The target is VapC ribonuclease Y4jK from Sinorhizobium fredii. Its binding site is mostly helical, with hydrophobic side chains lying among charged residues and short stretches of loop.

Target sequence: MIVLDTNVISELWKAEPDRAVLAWIDAQMIETLYLSAITVAELRFGLAAMPAGKRRTIFQNRLEGEVLPALAGRVLPFDLDASRSYADLMAQAKTSGKVIGKADGYIAATAVAHGFMVATRDTSPFEAAGLDIINPWEPA

The binder is a nanobody with this starting sequence: QLQLVESGGGLVQAGGSLRLSCTASGSAYRMGWFRQGPGKEREFVAYIIVKDGSTYYADSVKGRFTISRDNAKNTLYLQMNSLKSEDTAVYYCAAAGLLQIDFGVWGKGTRVTVSS

Residues are numbered sequentially along each chain, not by an antibody scheme. All structures and binding effects here come from computation rather than measurement. Each trial alters the parent, meaning the best design so far, and is compared with it.

At the start, most contacts come from the nanobody's third binding loop, CDR3. Its Leu98, Leu99 and Ile101 cover a target surface that includes Trp13, Ile25, Ile30 and Phe59, while its Asp102 forms salt bridges with target Arg55 and Arg62.

## Trial 1

Problem: What follows from changing the binder's isoleucine 49 to phenylalanine in CDR2 and phenylalanine 103 to tyrosine in CDR3?

Solution: Predicted affinity rises, and both substitutions are carried forward. Ile49 only grazes target Glu66, whereas Phe49 rests against target Ile30 and Ala70. Phe103 has no lasting partner, but Tyr103 lies against target Arg62 and hydrogen-bonds to Glu66, a bond its added hydroxyl makes possible. The pose also shifts, and neither substitution can be credited alone.

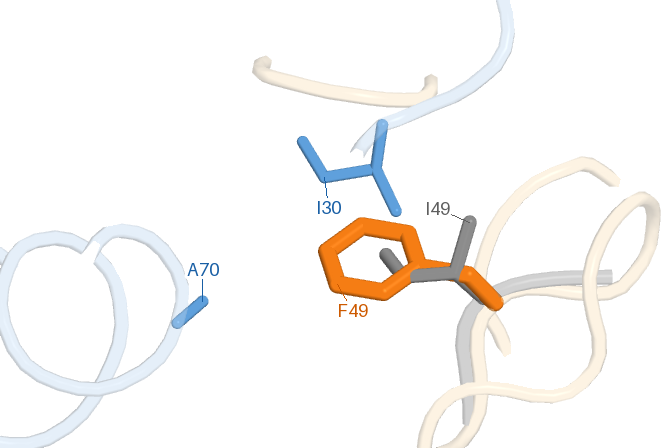
Isoleucine 49 to phenylalanine, with the old binder overlaid on the new pose: old side chain gray, new one orange, and target Ile30 and Ala70 blue. Here and below, any dashes link polar atoms that lie close in one sampled model; the text goes by what most predictions agree on, which may be fewer bonds.

## Trial 2

Problem: In CDR1, what is the effect of changing tyrosine 29 to asparagine?

Solution: The substitution is predicted to be neutral, so the parent stays. Both side chains lie against target Asp26, and asparagine adds a hydrogen bond to it. A small amide apparently serves this acidic partner about as well as a ring does.

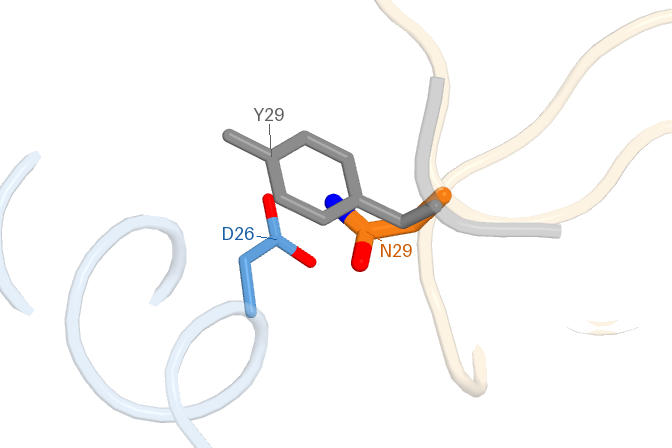
Tyrosine 29 to asparagine, beside target Asp26.

## Trial 3

Problem: How does the design fare when CDR2 changes phenylalanine 49 to isoleucine and aspartate 52 to arginine?

Solution: It is level with the parent by the score and is not kept. Position 49 gives up target Ile30 and Ala70 for a faint touch on Glu66. Asp52 sits against target Met29, near the like charge of Glu31, while Arg52 reaches target Pro69 and bonds to its backbone. A loss and a gain may cancel, or both may be small.

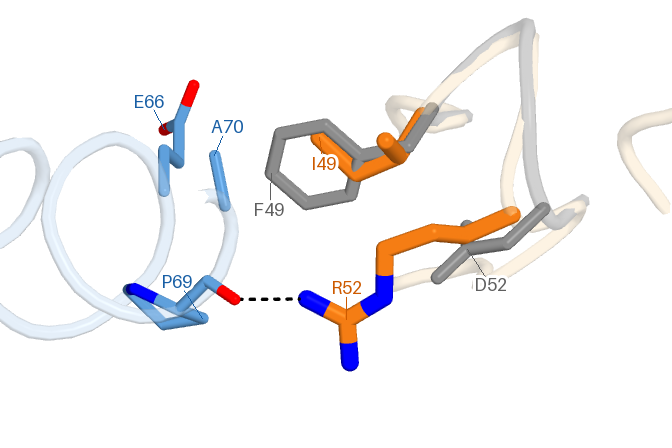
Phenylalanine 49 to isoleucine and aspartate 52 to arginine, overlaid on the new pose with target Glu66, Pro69 and Ala70.

## Trial 4

Problem: Just after CDR2, what comes of changing tyrosine 56 to isoleucine?

Solution: Predicted affinity holds about steady, and the parent is retained. Tyr56 covers target Pro69 and Ala70 and hydrogen-bonds to the Ala70 backbone, while Ile56 finds no stable contact. The tyrosine's interactions seem dispensable in this parent.

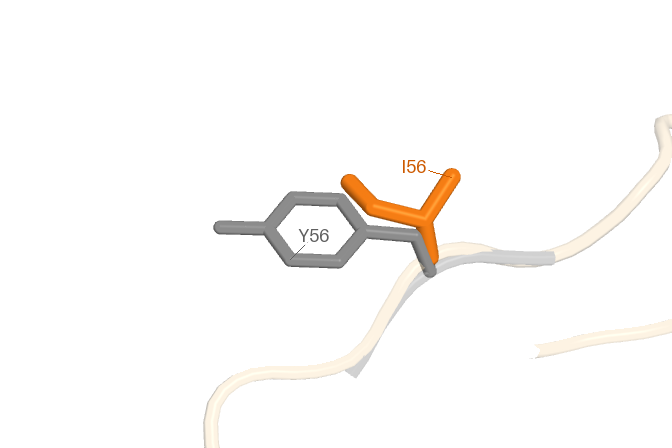
Tyrosine 56 to isoleucine, overlaid on the new pose, with no target residue near enough to draw.

## Trial 5

Problem: What happens when aspartate 52 to arginine is paired with isoleucine 101 to tyrosine in CDR3?

Solution: The modelled interface deteriorates sharply, and the pair is rejected. In the parent, Ile101 nestles against target Trp13, Phe59 and Arg62. The variant cannot be placed reliably, so its contacts are unknown. Since Arg52 is tolerated in trial 3, one suspect is the tyrosine's polar hydroxyl in a largely hydrophobic pocket, but that substitution is not tested alone.

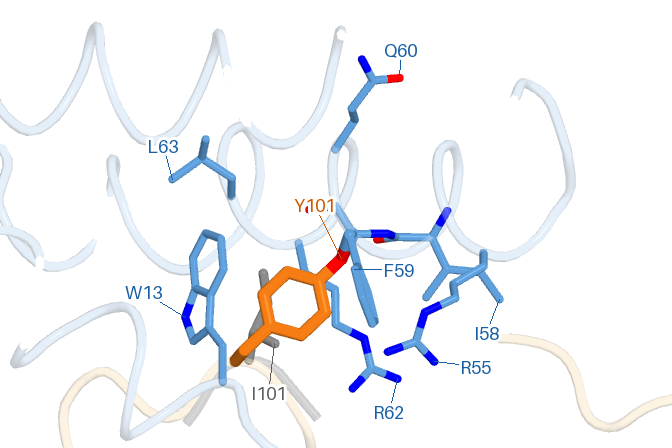
Isoleucine 101 to tyrosine, among target residues including Trp13, Phe59, Arg62 and Leu63.

## Trial 6

Problem: How does changing lysine 51 to methionine in CDR2 affect the design?

Solution: The variant is probably inferior by the score, so lysine stays. Lys51 hydrogen-bonds to the backbone of target Ala27. Methionine has no side-chain donor and makes no persistent contact. Losing that bond may outweigh new packing elsewhere, such as binder Gln100 against target Leu12.

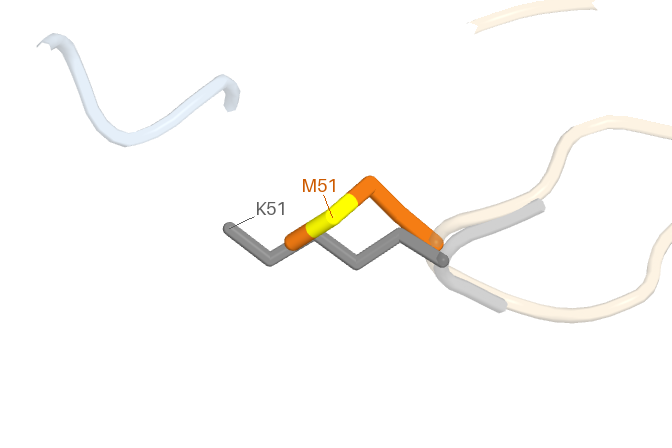
Lysine 51 to methionine, overlaid on the new pose, with no target residue within drawing range.

## Trial 7

Problem: Farther along CDR2, what does serine 54 to methionine do?

Solution: It is predicted to boost binding and becomes part of the parent. Serine scarcely reaches target Ile30, whereas methionine lies against both Ile30 and Glu31. Binder Asp52 also gains a hydrogen bond to the Ile30 backbone. The longer, nonpolar side chain plausibly covers hydrophobic surface and helps seat the loop.

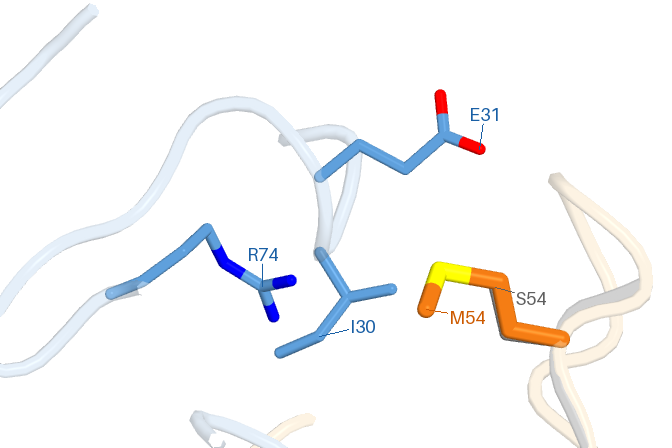
Serine 54 to methionine, with target Ile30, Glu31 and Arg74.

## Trial 8

Problem: With Met54 in the binder, what results from changing phenylalanine 49 to threonine?

Solution: Predicted affinity is essentially unchanged, and the parent keeps phenylalanine. The ring's packing against target Ile30 and Ala70 dwindles to a brush with Ile30. Elsewhere, binder Arg30 gains a salt bridge to target Glu66, and binder Tyr47 bonds to the target's Ala70 backbone, which may compensate.

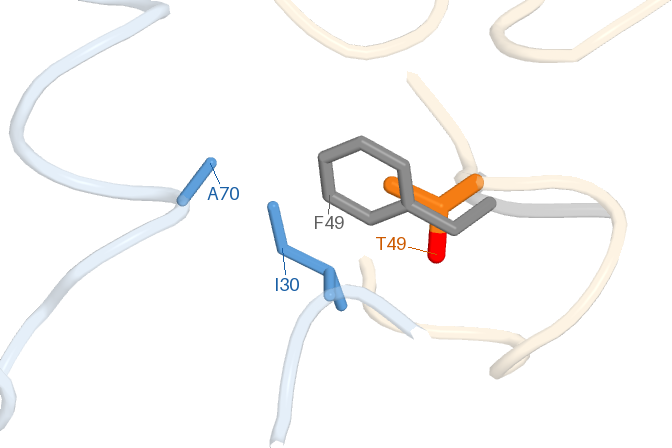
Phenylalanine 49 to threonine, beside target Ile30 and Ala70.

## Trial 9

Problem: In CDR3, what is the outcome of isoleucine 101 to arginine together with aspartate 102 to valine?

Solution: The pair is predicted to be strongly deleterious and is discarded. No dependable pose emerges. Arginine puts a positive charge where isoleucine meets target Trp13, Phe59 and Arg62, and valine cannot reproduce aspartate's salt bridge to Arg62. Either change, or both, could be responsible.

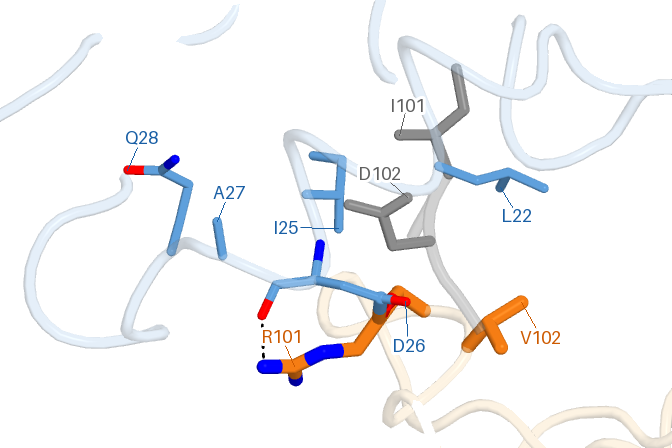
Isoleucine 101 to arginine and aspartate 102 to valine, overlaid on the new pose with target Leu22, Ile25, Asp26, Ala27 and Gln28.

## Trial 10

Problem: What if aspartate 102 to valine comes with isoleucine 101 to proline?

Solution: Predicted affinity falls, and the parent stands. Pro101 retains contact with target Trp13 and Arg62 but loses Phe59. Val102 still touches Phe59 but lacks the salt bridge to Arg62. The backbone hydrogen bond between binder Leu99 and target Trp13 also disappears. Proline's rigidity may distort the loop, though its effect cannot be separated from the lost charge.

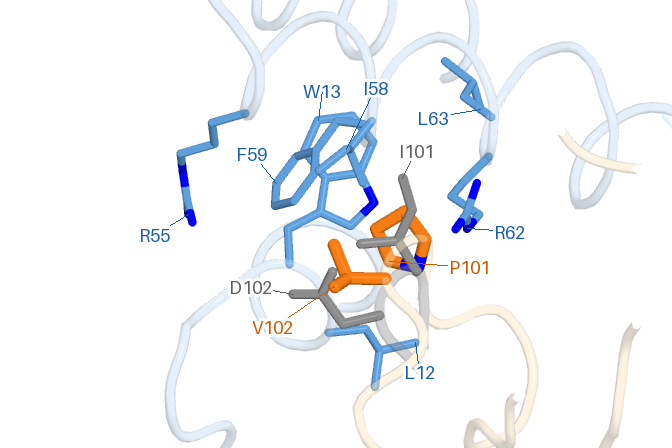
Isoleucine 101 to proline and aspartate 102 to valine, near target Trp13, Arg55, Phe59 and Arg62.

## Trial 11

Problem: How does the single substitution of isoleucine 101 to leucine compare with the parent?

Solution: The two designs are comparable by the score, and isoleucine remains. Leucine meets the same target residues, Trp13, Phe59 and Arg62, and preserves the backbone hydrogen bond with Arg62. The pocket appears to accept either branching pattern in a hydrophobic side chain.

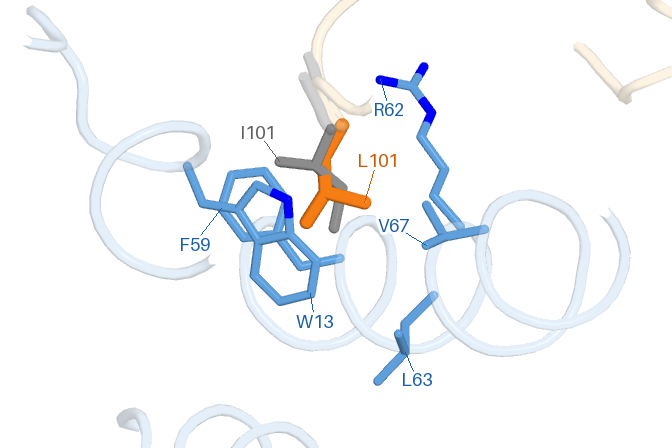
Isoleucine 101 to leucine, with target Trp13, Phe59, Arg62, Leu63 and Val67.

## Trial 12

Problem: Back in CDR2, what is the effect of aspartate 52 to lysine?

Solution: This is predicted to diminish binding, so aspartate is kept. Lysine replaces a like-charge approach to target Glu31 with a salt bridge, but loses aspartate's packing and backbone hydrogen bond at target Ile30. Binder Lys51 and Met54 also lose their contacts with target Met29 and Glu31, respectively. The loop's close fit seems to matter more here than charge pairing.

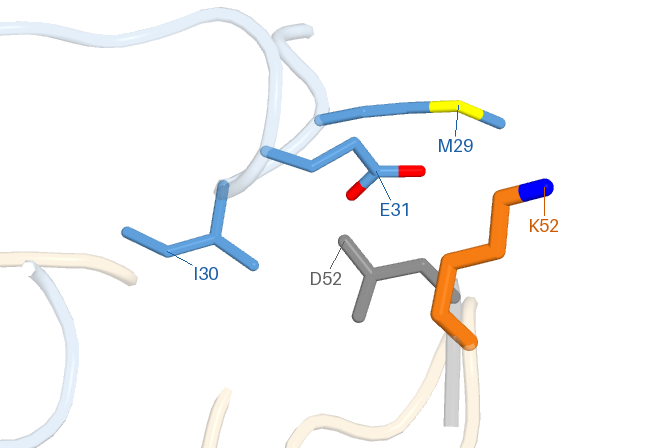
Aspartate 52 to lysine, beside target Met29, Ile30 and Glu31.

## Trial 13

Problem: What follows from changing leucine 99 to glutamine in CDR3?

Solution: Predicted affinity falls steeply, and the substitution is dropped. Leu99 presses against target Ile25 and Ile30 and makes a backbone hydrogen bond with Trp13. With glutamine, the binder has no trustworthy placement. The side chains are similar in size, so the likely cause is a polar amide at a hydrophobic anchor point.

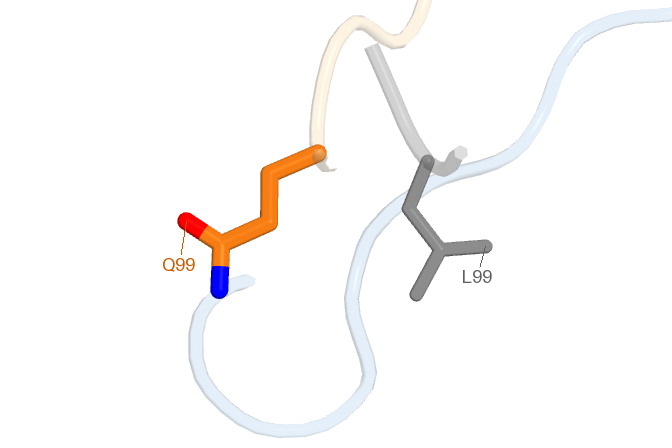
Leucine 99 to glutamine, overlaid on the new pose, with no target residue close enough to show.

## Trial 14

Problem: What does tyrosine 56 to isoleucine do in the present parent, which carries Met54?

Solution: The modelled interface improves greatly, and this variant becomes the parent. Here Tyr56 touches only target Pro69, while Ile56 covers both Pro69 and Ala70. Binder Met54 trades target Glu31 for Ala70, and binder Arg30 gains a salt bridge to target Glu66. The same substitution is neutral beside Ser54 in trial 4, which suggests that Met54 and Ile56 work together as one hydrophobic patch.

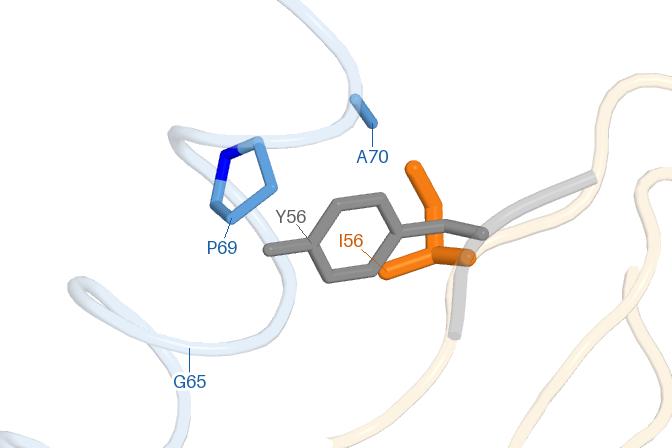
Tyrosine 56 to isoleucine, with target Gly65, Pro69 and Ala70.

## Trial 15

Problem: How does the design respond to phenylalanine 49 to asparagine in CDR2?

Solution: The result is inferior by the score and is set aside. Phenylalanine lies on target Ile30 and Ala70, but asparagine only skims Ala70. The pose shifts, and binder Phe44 and Tyr47 lose interactions with target Glu66. Isoleucine and threonine are tolerated in earlier parents, so the cost may reflect asparagine's greater polarity or the changed surroundings more than the missing ring.

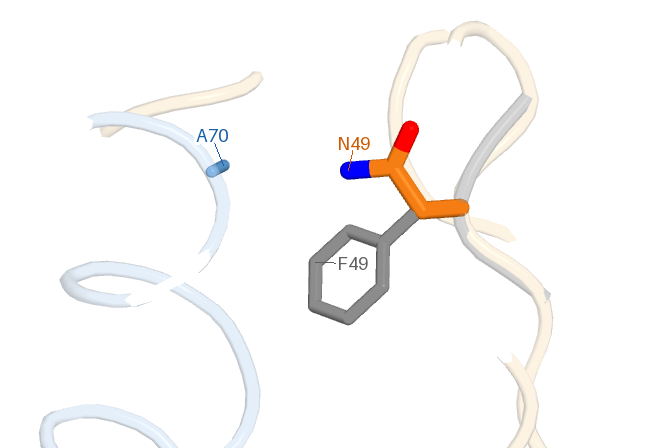
Phenylalanine 49 to asparagine, overlaid on the new pose beside target Ala70.

## Trial 16

Problem: What comes of combining tyrosine 47 to asparagine, just before CDR2, with isoleucine 101 to phenylalanine?

Solution: Together they are predicted to be neutral, leaving the parent in place. Phe101 keeps isoleucine's partners and also reaches target Ile9, Leu12, Leu63 and Val67. Asn47 hydrogen-bonds to target Glu66 but lacks tyrosine's packing there. Binder Leu99 loses its bond with target Trp13, and binder Asp102 its salt bridge with target Arg62, so these losses may offset a fuller pocket.

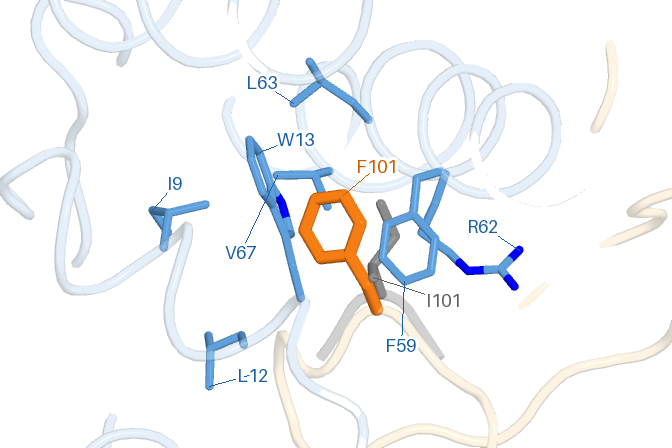
Isoleucine 101 to phenylalanine, among target Ile9, Leu12, Trp13, Phe59, Arg62, Leu63 and Val67.

## What the target favors

The best design overall comes from trial 14. It is far superior to the start by the score, and its interface is predicted with confidence. It carries isoleucine 49 to phenylalanine, serine 54 to methionine, tyrosine 56 to isoleucine and phenylalanine 103 to tyrosine.

Final sequence: QLQLVESGGGLVQAGGSLRLSCTASGSAYRMGWFRQGPGKEREFVAYIFVKDGMTIYADSVKGRFTISRDNAKNTLYLQMNSLKSEDTAVYYCAAAGLLQIDYGVWGKGTRVTVSS

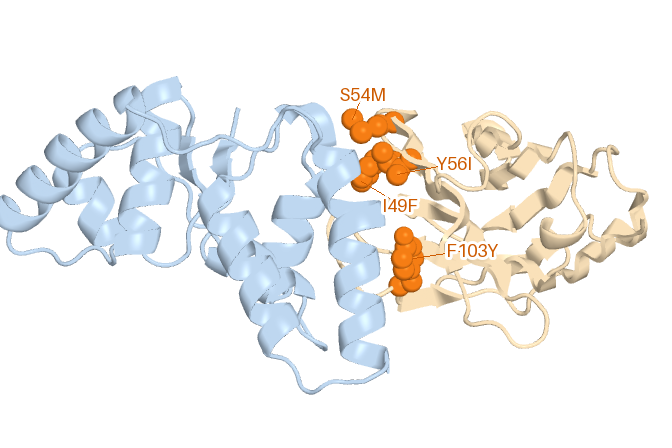
The whole final complex, with the target pale blue, the binder pale orange and side chains that differ from the start as orange spheres.

In CDR3, the predictions favor hydrophobic anchors: leucine at 99 against target Ile25 and Ile30, and isoleucine or leucine at 101 against target Trp13 and Phe59, where phenylalanine may also fit. Beside them, binder Asp102 pairs with target Arg55 and Arg62, and binder Tyr103 bonds to target Glu66, although neither is tested alone.

Around CDR2, the predictions favor methionine at 54 together with isoleucine at 56, covering target Ile30, Pro69 and Ala70. Binder Phe49 adjoins this patch, though threonine does about as well in an earlier parent. Binder Asp52, and probably Lys51, are worth keeping, apparently for their hydrogen bonds to the target backbone.

The predictions argue against polar amides at binder positions 49 and 99, and against lysine at 52 despite its salt bridge. Tyrosine, arginine or proline at 101 and valine at 102 also look risky, though that evidence comes only from paired substitutions.